# Substitutions in a nanobody against a rhodanese domain

The starting design was a 125-residue nanobody (VHH) that could not be placed on its target with any confidence. That target was a rhodanese domain-containing protein from Erysipelotrichaceae, possibly just one domain of it. Every structure and every effect on binding described here was computed, not measured.

Target sequence: MLDEQPLIIDVRQPDEFAHGHIPGAINVPLTDIVELTLEDEAILVCQTGRQSFAAKLILDDKGFRTKRMVNGMLQWEGPLE

Starting nanobody: QVQLVESGGGSVQAGGSLRLSCVASGDISSIFSMGWFRQAPGKEREGVAALVPSRRVKYYADSVKGRFTVSLDNAKNTVYLQMNSLKPEDTALYYCAASLTRGILSVKEQYFDYWGQGTQVTVSA

Backbone model:
Amino acid sequence: MLDEQPLIIDVRQPDEFAHGHIPGAINVPLTDIVELTLEDEAILVCQTGRQSFAAKLILDDKGFRTKRMVNGMLQWEGPLE
Amino acid sequence: QVQLVESGGGSVQAGGSLRLSCVASGDISSIFSMGWFRQAPGKEREGVAALVPSRRVKYYADSVKGRFTVSLDNAKNTVYLQMNSLKPEDTALYYCAASLTRGILSVKEQYFDYWGQGTQVTVSA
Repeated sequence: MLDEQPLIIDVRQPDEFAHGHIPGAINVPLTDIVELTLEDEAILVCQTGRQSFAAKLILDDKGFRTKRMVNGMLQWEGPLE
Repeated sequence: QVQLVESGGGSVQAGGSLRLSCVASGDISSIFSMGWFRQAPGKEREGVAALVPSRRVKYYADSVKGRFTVSLDNAKNTVYLQMNSLKPEDTALYYCAASLTRGILSVKEQYFDYWGQGTQVTVSA
């Protein structure tokens, strides 16, 4: 019923994701992004912001709504999973 | 341990529809994502669609987008694949699969831990 949690998509490789990621984030590597379908807005994250920029271009071109964490995981100061 | 049982396969003419079902049993609380794969004769098995039950996030292969819909009935522990506008190219053995790996949404078979037996879908021209 409640769906207030932001959808965070981490586009890094699985081994990077496994070493630490934002709690609740879902890993969809950049190479798989072309096949992702979003029903709601998603926040895209990578290590530095470069891969998430590429992912945003792909998803926006498909008509999906996305935002980016501009500085990526380098700027993340919250907990990790 | 997780057991997956597919059903709903069959033969249909091009343009038709089928709905596949996958019933999960066993330690289903450990499942993070579920997906559908298919293997056509002479081809490698490929991912078709996946979902994360807890997050309402879905993934579709580009070849089936707009024609196939994956969905979940939590009360029955059943994942469905609604296949519309079927083409002969969709002919394949369709597998249900489950991943215990938290956080990963993928249709790459290496991330899936449990597999069903498969159900045949045949689409004639």

Residues are numbered sequentially along each chain, not by an antibody scheme. Each round was built on the best design so far, the current lead, and compared with it.

## Round 1: L105→G

L105→G in CDR3 left predicted affinity about the same. The glycine variant did adopt a pose, with a backbone hydrogen bond to the backbone of target N27, but had no side chain there to bury. The starting design remained the current lead.

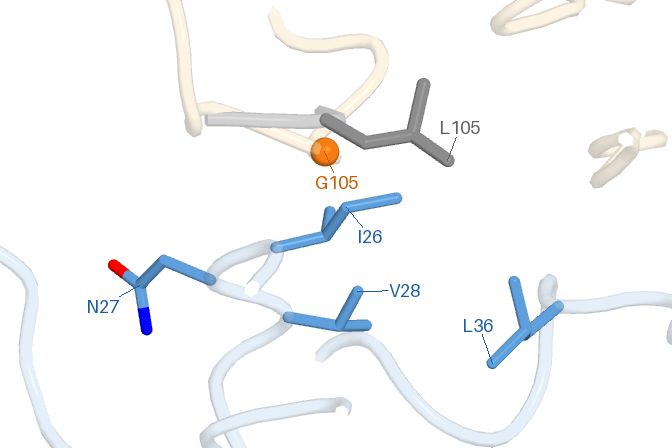
L105→G near target I26, N27, V28 and L36, with the old side chain in gray, the new residue in orange and target residues in blue. Only one of the repeated predictions is pictured each time, with dashes for its possible hydrogen bonds; the text follows the consensus of the predictions, so the two can differ.

## Round 2: G103→W and K108→Y

With G103→W and K108→Y, both in CDR3, predicted affinity fell. Neither this variant nor the starting design docked reliably, so contacts could not explain the drop or assign it to either substitution.

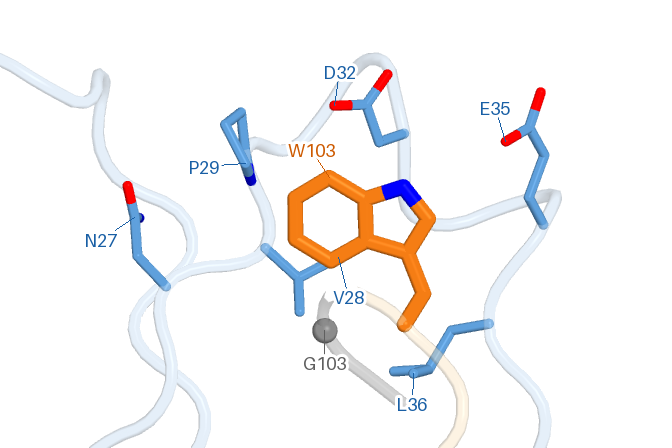
G103→W, with the old binder overlaid on the new pose, near target N27, V28, P29, D32, E35 and L36.

## Round 3: G103→Q

G103→Q made no real difference to predicted affinity. The glutamine lay against target F17 and hydrogen-bonded to target H21, while its backbone paired with target N27. There was evidently room for a side chain, but it earned nothing and was not kept.

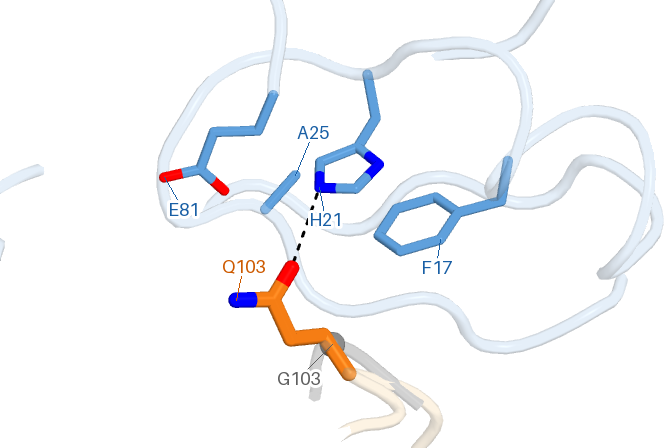
G103→Q beside target F17, H21, A25 and E81.

## Round 4: L105→F

Predicted affinity rose with L105→F. The nanobody now had a defined pose, with the ring nestled against target I26, V28 and L36 and the backbone bonded to target N27. A broad aromatic side chain probably covered this hydrophobic patch better than leucine could. This design became the current lead.

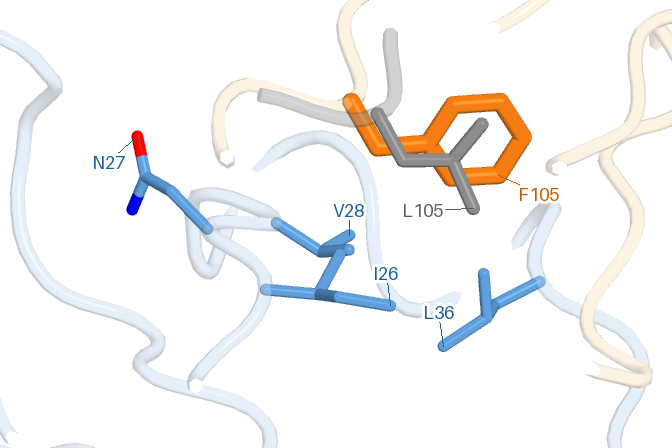
L105→F among target I26, N27, V28 and L36.

## Round 5: R102→Q

After R102→Q in CDR3, predicted affinity held steady. Both side chains only grazed target F17, suggesting that the charge contributed little. Elsewhere, binder R55 traded hydrogen bonds to the target backbone at Q5 and P6 for one at G24, and binder V57 left target L38. The current lead stood.

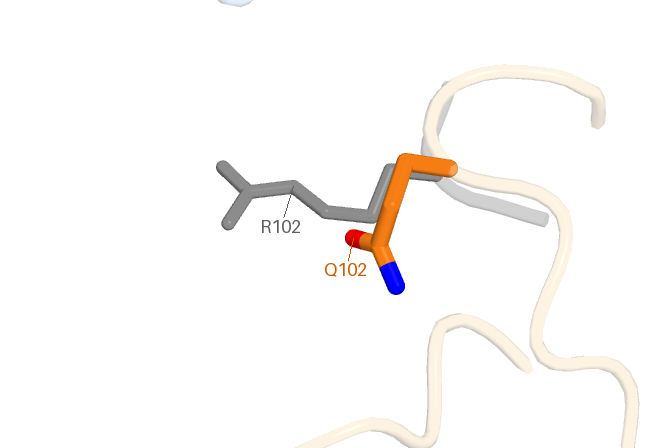
R102→Q, with no target residue near enough to draw.

## Round 6: F105→I

F105→I caused a steep fall in predicted affinity. The ring's contacts with target I26, V28 and L36 gave way to an uncertain placement. Isoleucine is hydrophobic too, so the patch seemed to need phenylalanine's size or flat shape as well.

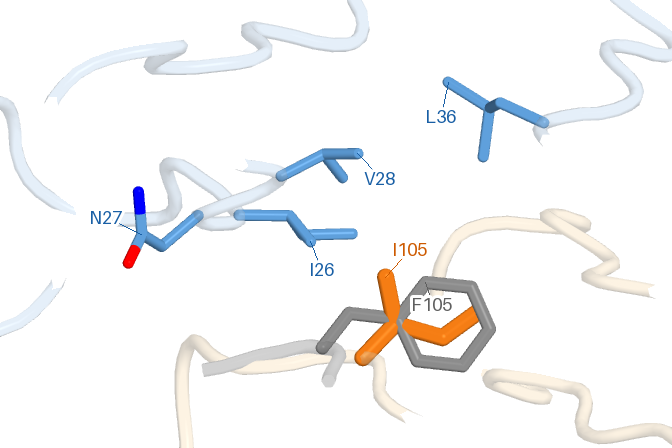
F105→I near target I26, N27, V28 and L36.

## Round 7: F105→E and K108→R

Together, F105→E and K108→R lowered predicted affinity sharply. The variant no longer docked convincingly. Binder K108 had only brushed target D32, whereas glutamate replaced the ring on the hydrophobic patch, where a charge is costly to bury. That made F105→E the likelier cause, though the pair was not separated.

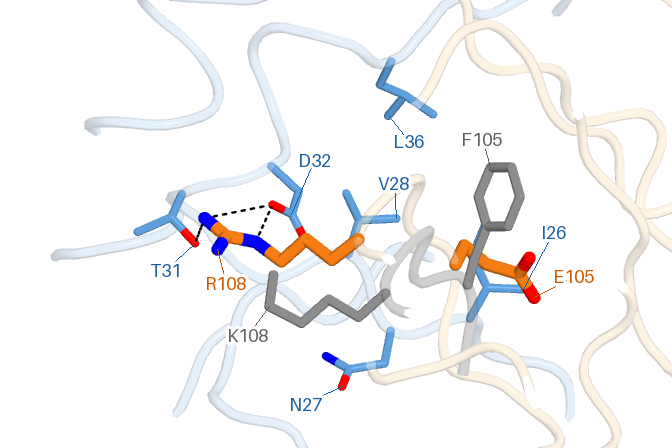
F105→E and K108→R near target I26, N27, V28, T31, D32 and L36.

## Round 8: F32→D and R56→S

Predicted affinity fell with F32→D in CDR1 and R56→S in CDR2. Binder F32 had rested on target I26, and the aspartate found no lasting partner. The serine kept the backbone bond to target E39 and still touched E39 and D40, but could not form arginine's salt bridges with them. Binder R55 also slipped away from target Q5, P6 and L7. Either substitution could have been responsible.

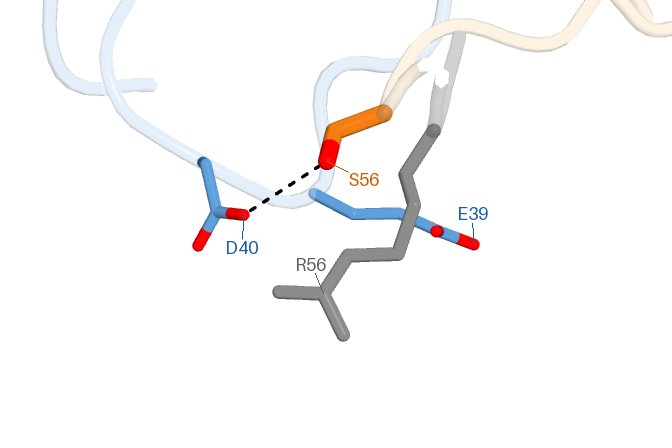
R56→S beside target E39 and D40.

## Round 9: V57→N

V57→N in CDR2 brought a large fall in predicted affinity. Valine had sat against L36 and L38 on a target strand, and with asparagine the pose became unreliable. A polar amide was probably a poor match for these leucines, which offer no side-chain hydrogen bonds.

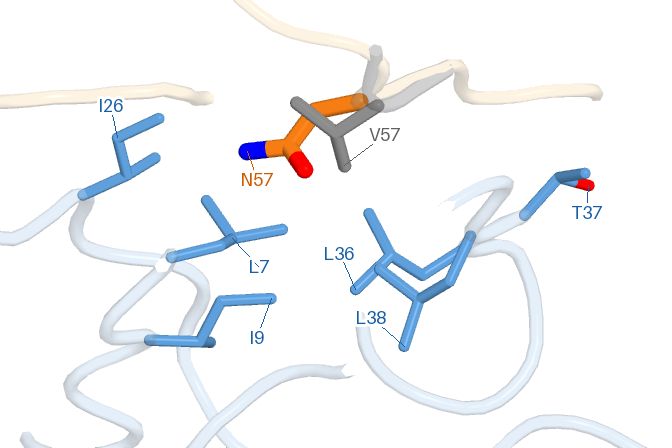
V57→N, with the variant overlaid on the earlier pose, near target L7, I9, I26, L36, T37 and L38.

## Round 10: R102→H and Y111→L

The CDR3 pair R102→H and Y111→L reduced predicted affinity. Neither new residue kept a consistent hold on the target, where R102 had skimmed F17 and Y111 had leaned on P14. Binder D62 also came close to the like-charged target E35. Since position 102 had tolerated glutamine, losing the tyrosine was a plausible but unproven cause.

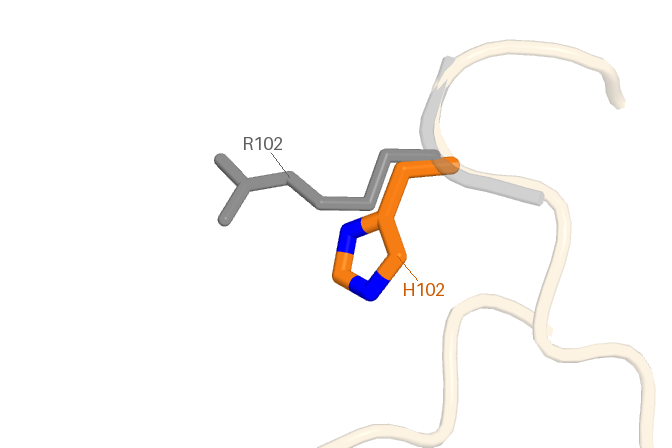
R102→H, with no target residue within drawing range.

## Round 11: R56→Y and V57→T

Predicted affinity dropped steeply with R56→Y and V57→T. No trustworthy pose remained. The pair removed the charge facing target E39 and D40 and put a hydroxyl where valine had met target L36 and L38. The latter echoed round 9, but the two effects could not be disentangled.

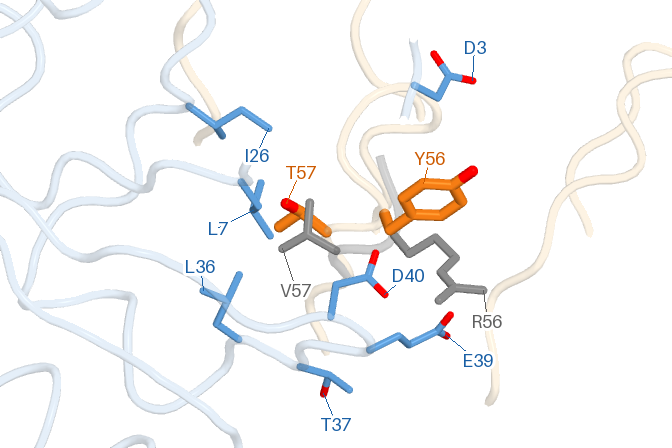
R56→Y and V57→T, with the variant overlaid on the earlier pose, near target D3, L7, I26, L36, T37, E39 and D40.

## Round 12: G103→R

Predicted affinity was essentially unchanged by G103→R. The arginine kept glycine's backbone bond to target N27, lay along target F17 and G24, and hydrogen-bonded to the target backbone at G24 and A25. Losses elsewhere may have offset this: binder F105 left target I26, and binder R56 lost its salt bridge to target E39. Glycine was retained.

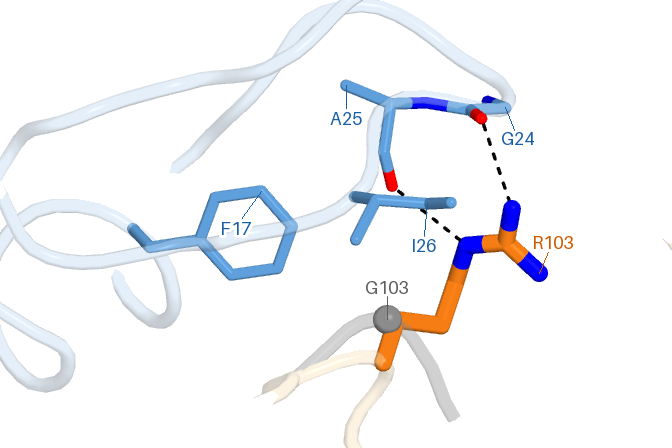
G103→R beside target F17, G24, A25 and I26.

## Round 13: R56→N

R56→N neither raised nor lowered predicted affinity appreciably. Asparagine still touched target E39, but gave up the backbone bond there and the salt bridges to E39 and D40, while binder V57 gained contact with target L7. Those salt bridges thus looked dispensable, perhaps because water competes for exposed charges. The current lead kept R56.

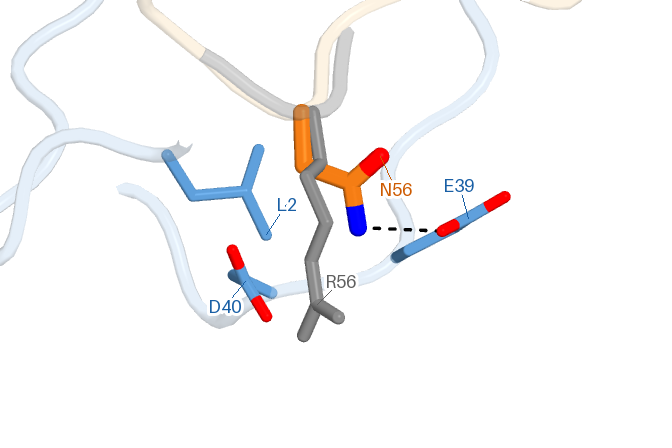
R56→N near target L2, E39 and D40.

## Round 14: F105→T

With F105→T, predicted affinity fell a long way. The nanobody again lost its defined placement. Small, polar threonine presumably could not cover target I26, V28 and L36 as the ring had.

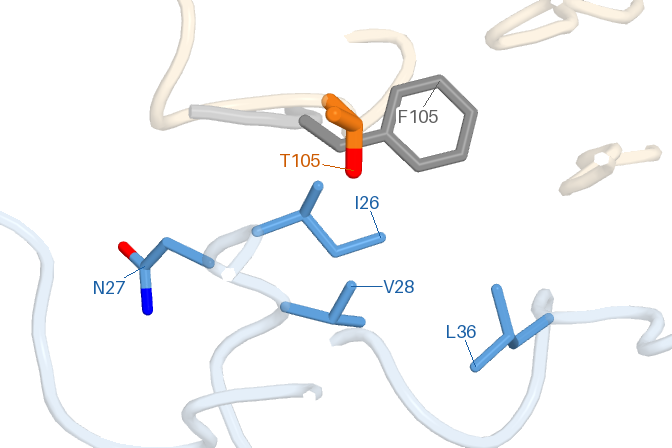
F105→T near target I26, N27, V28 and L36.

## Round 15: K58→R and I104→L

K58→R in CDR2 and I104→L in CDR3 raised predicted affinity. Arginine kept the backbone bond to target T37 but not lysine's salt bridge to target E39. Where isoleucine had touched target F17, leucine met target P14, N27 and P29, and binder S106 gained a hydrogen bond to target D32.

Some packing was lost, between binder V57 and target L38, binder F105 and target I26, and binder Y111 and target P14. A better-seated CDR3 could explain the net gain, but neither substitution was tested alone. Both entered the current lead.

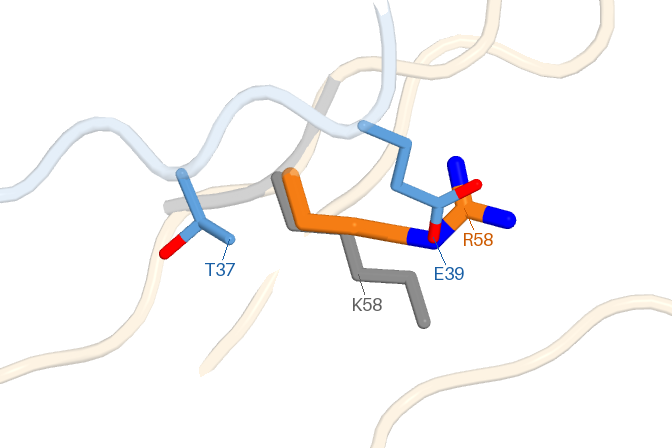
K58→R beside target T37 and E39.

## Round 16: R56→Y

On its own, R56→Y made predicted affinity fall. Arginine had touched target E39 and D40 and formed a salt bridge with D40, whereas tyrosine lay against target L2 and E39. Neutral asparagine had been tolerated in the previous lead, so the bulky ring may have mattered more than the lost charge.

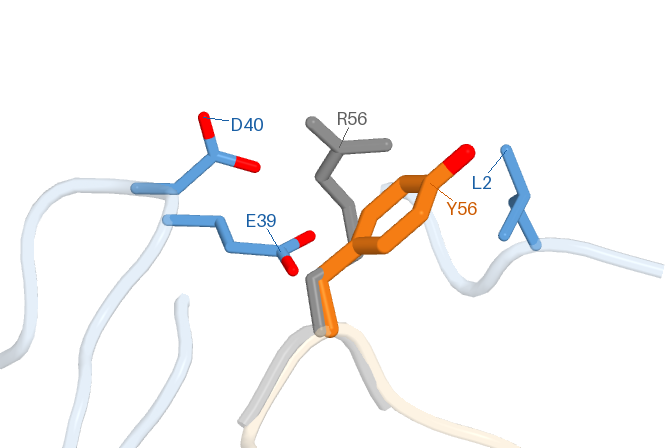
R56→Y near target L2, E39 and D40.

## Round 17: R55→T and Y59→P

A large fall in predicted affinity followed R55→T and Y59→P in CDR2. The pose became uncertain. Binder R55 had stretched across target L7 and I26 to hydrogen-bond with the backbone at P6 and G24, a reach threonine lacks. Proline removed the tyrosine that had lain against target E35 and may have distorted the neighbouring backbone pairing. Either could have done the damage.

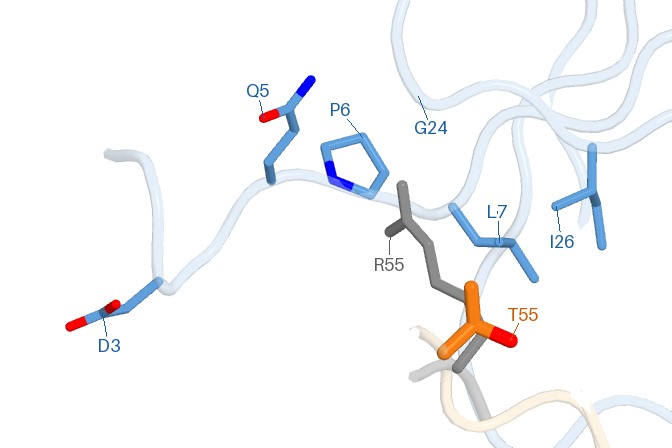
R55→T near target D3, Q5, P6, L7, G24 and I26.

## Round 18: F32→L

F32→L in CDR1 sent predicted affinity sharply down. Leucine did not maintain phenylalanine's contact with target I26, and binder K108 lost a salt bridge to target D32. As aspartate had also missed I26 in round 8, the ring's reach was probably needed, and it may have braced CDR3 too.

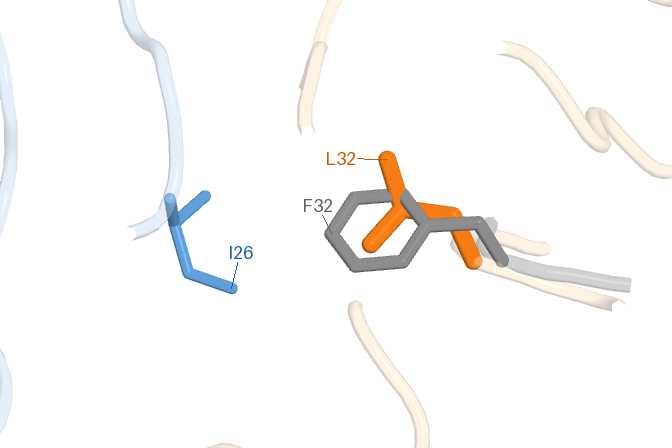
F32→L near target I26.

## Round 19: Y59→H

Y59→H in CDR2 increased predicted affinity. Tyrosine had simply rested against target E35, while histidine kept that contact and added a hydrogen bond. Binder D62 also gained a backbone hydrogen bond to E35, although binder R55 lost its bond to target G24. The smaller ring probably placed a donor where the glutamate could use it. This variant became the current lead.

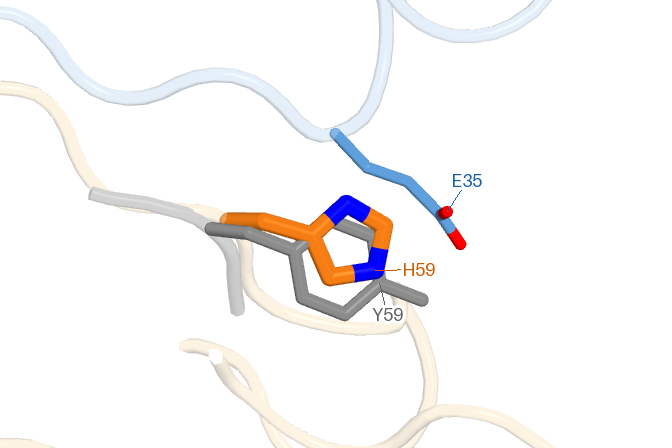
Y59→H beside target E35.

## The resulting design

The best design overall carried K58→R, Y59→H, I104→L and L105→F. Its predicted affinity was far higher than that of the start, and its modelled interface was confident.

Final nanobody: QVQLVESGGGSVQAGGSLRLSCVASGDISSIFSMGWFRQAPGKEREGVAALVPSRRVRHYADSVKGRFTVSLDNAKNTVYLQMNSLKPEDTALYYCAASLTRGLFSVKEQYFDYWGQGTQVTVSA

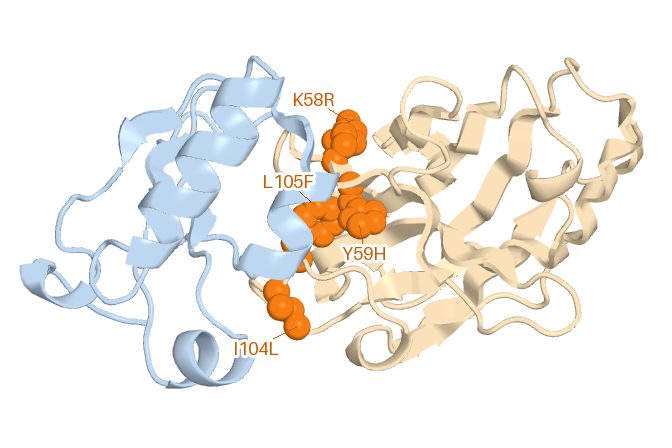
The final complex, with the target in pale blue, the binder in pale orange and side chains that differ from the start as orange spheres.

## What this target wants from a binder

The predictions favored covering the target's hydrophobic patch with aromatic rings: binder F105 against V28 and L36, and binder F32 against I26. Even aliphatic replacements were costly at both positions. Binder V57, which ended up against target L7, appeared to need a nonpolar side chain.

Backbone pairing framed that patch. Binder G103 and F105 bonded to target N27, while binder R56, R58 and framework Y60 paired with target E39, T37 and E35. Around this core, the predictions favored a hydrogen-bonding histidine at binder position 59 facing target E35 and, as a pair, L104 and R58. The long R55 reached target D3 and the backbone at Q5 and P6, and S106 and K108 engaged target D32, though none of these was varied alone.

Extra side-chain contacts at binder position 103 brought no predicted gain, and the charges at 56 and 102 could be given up. The predictions argued against losing either phenylalanine, putting a polar residue at 57 or tyrosine at 56, and combining threonine at 55 with proline at 59.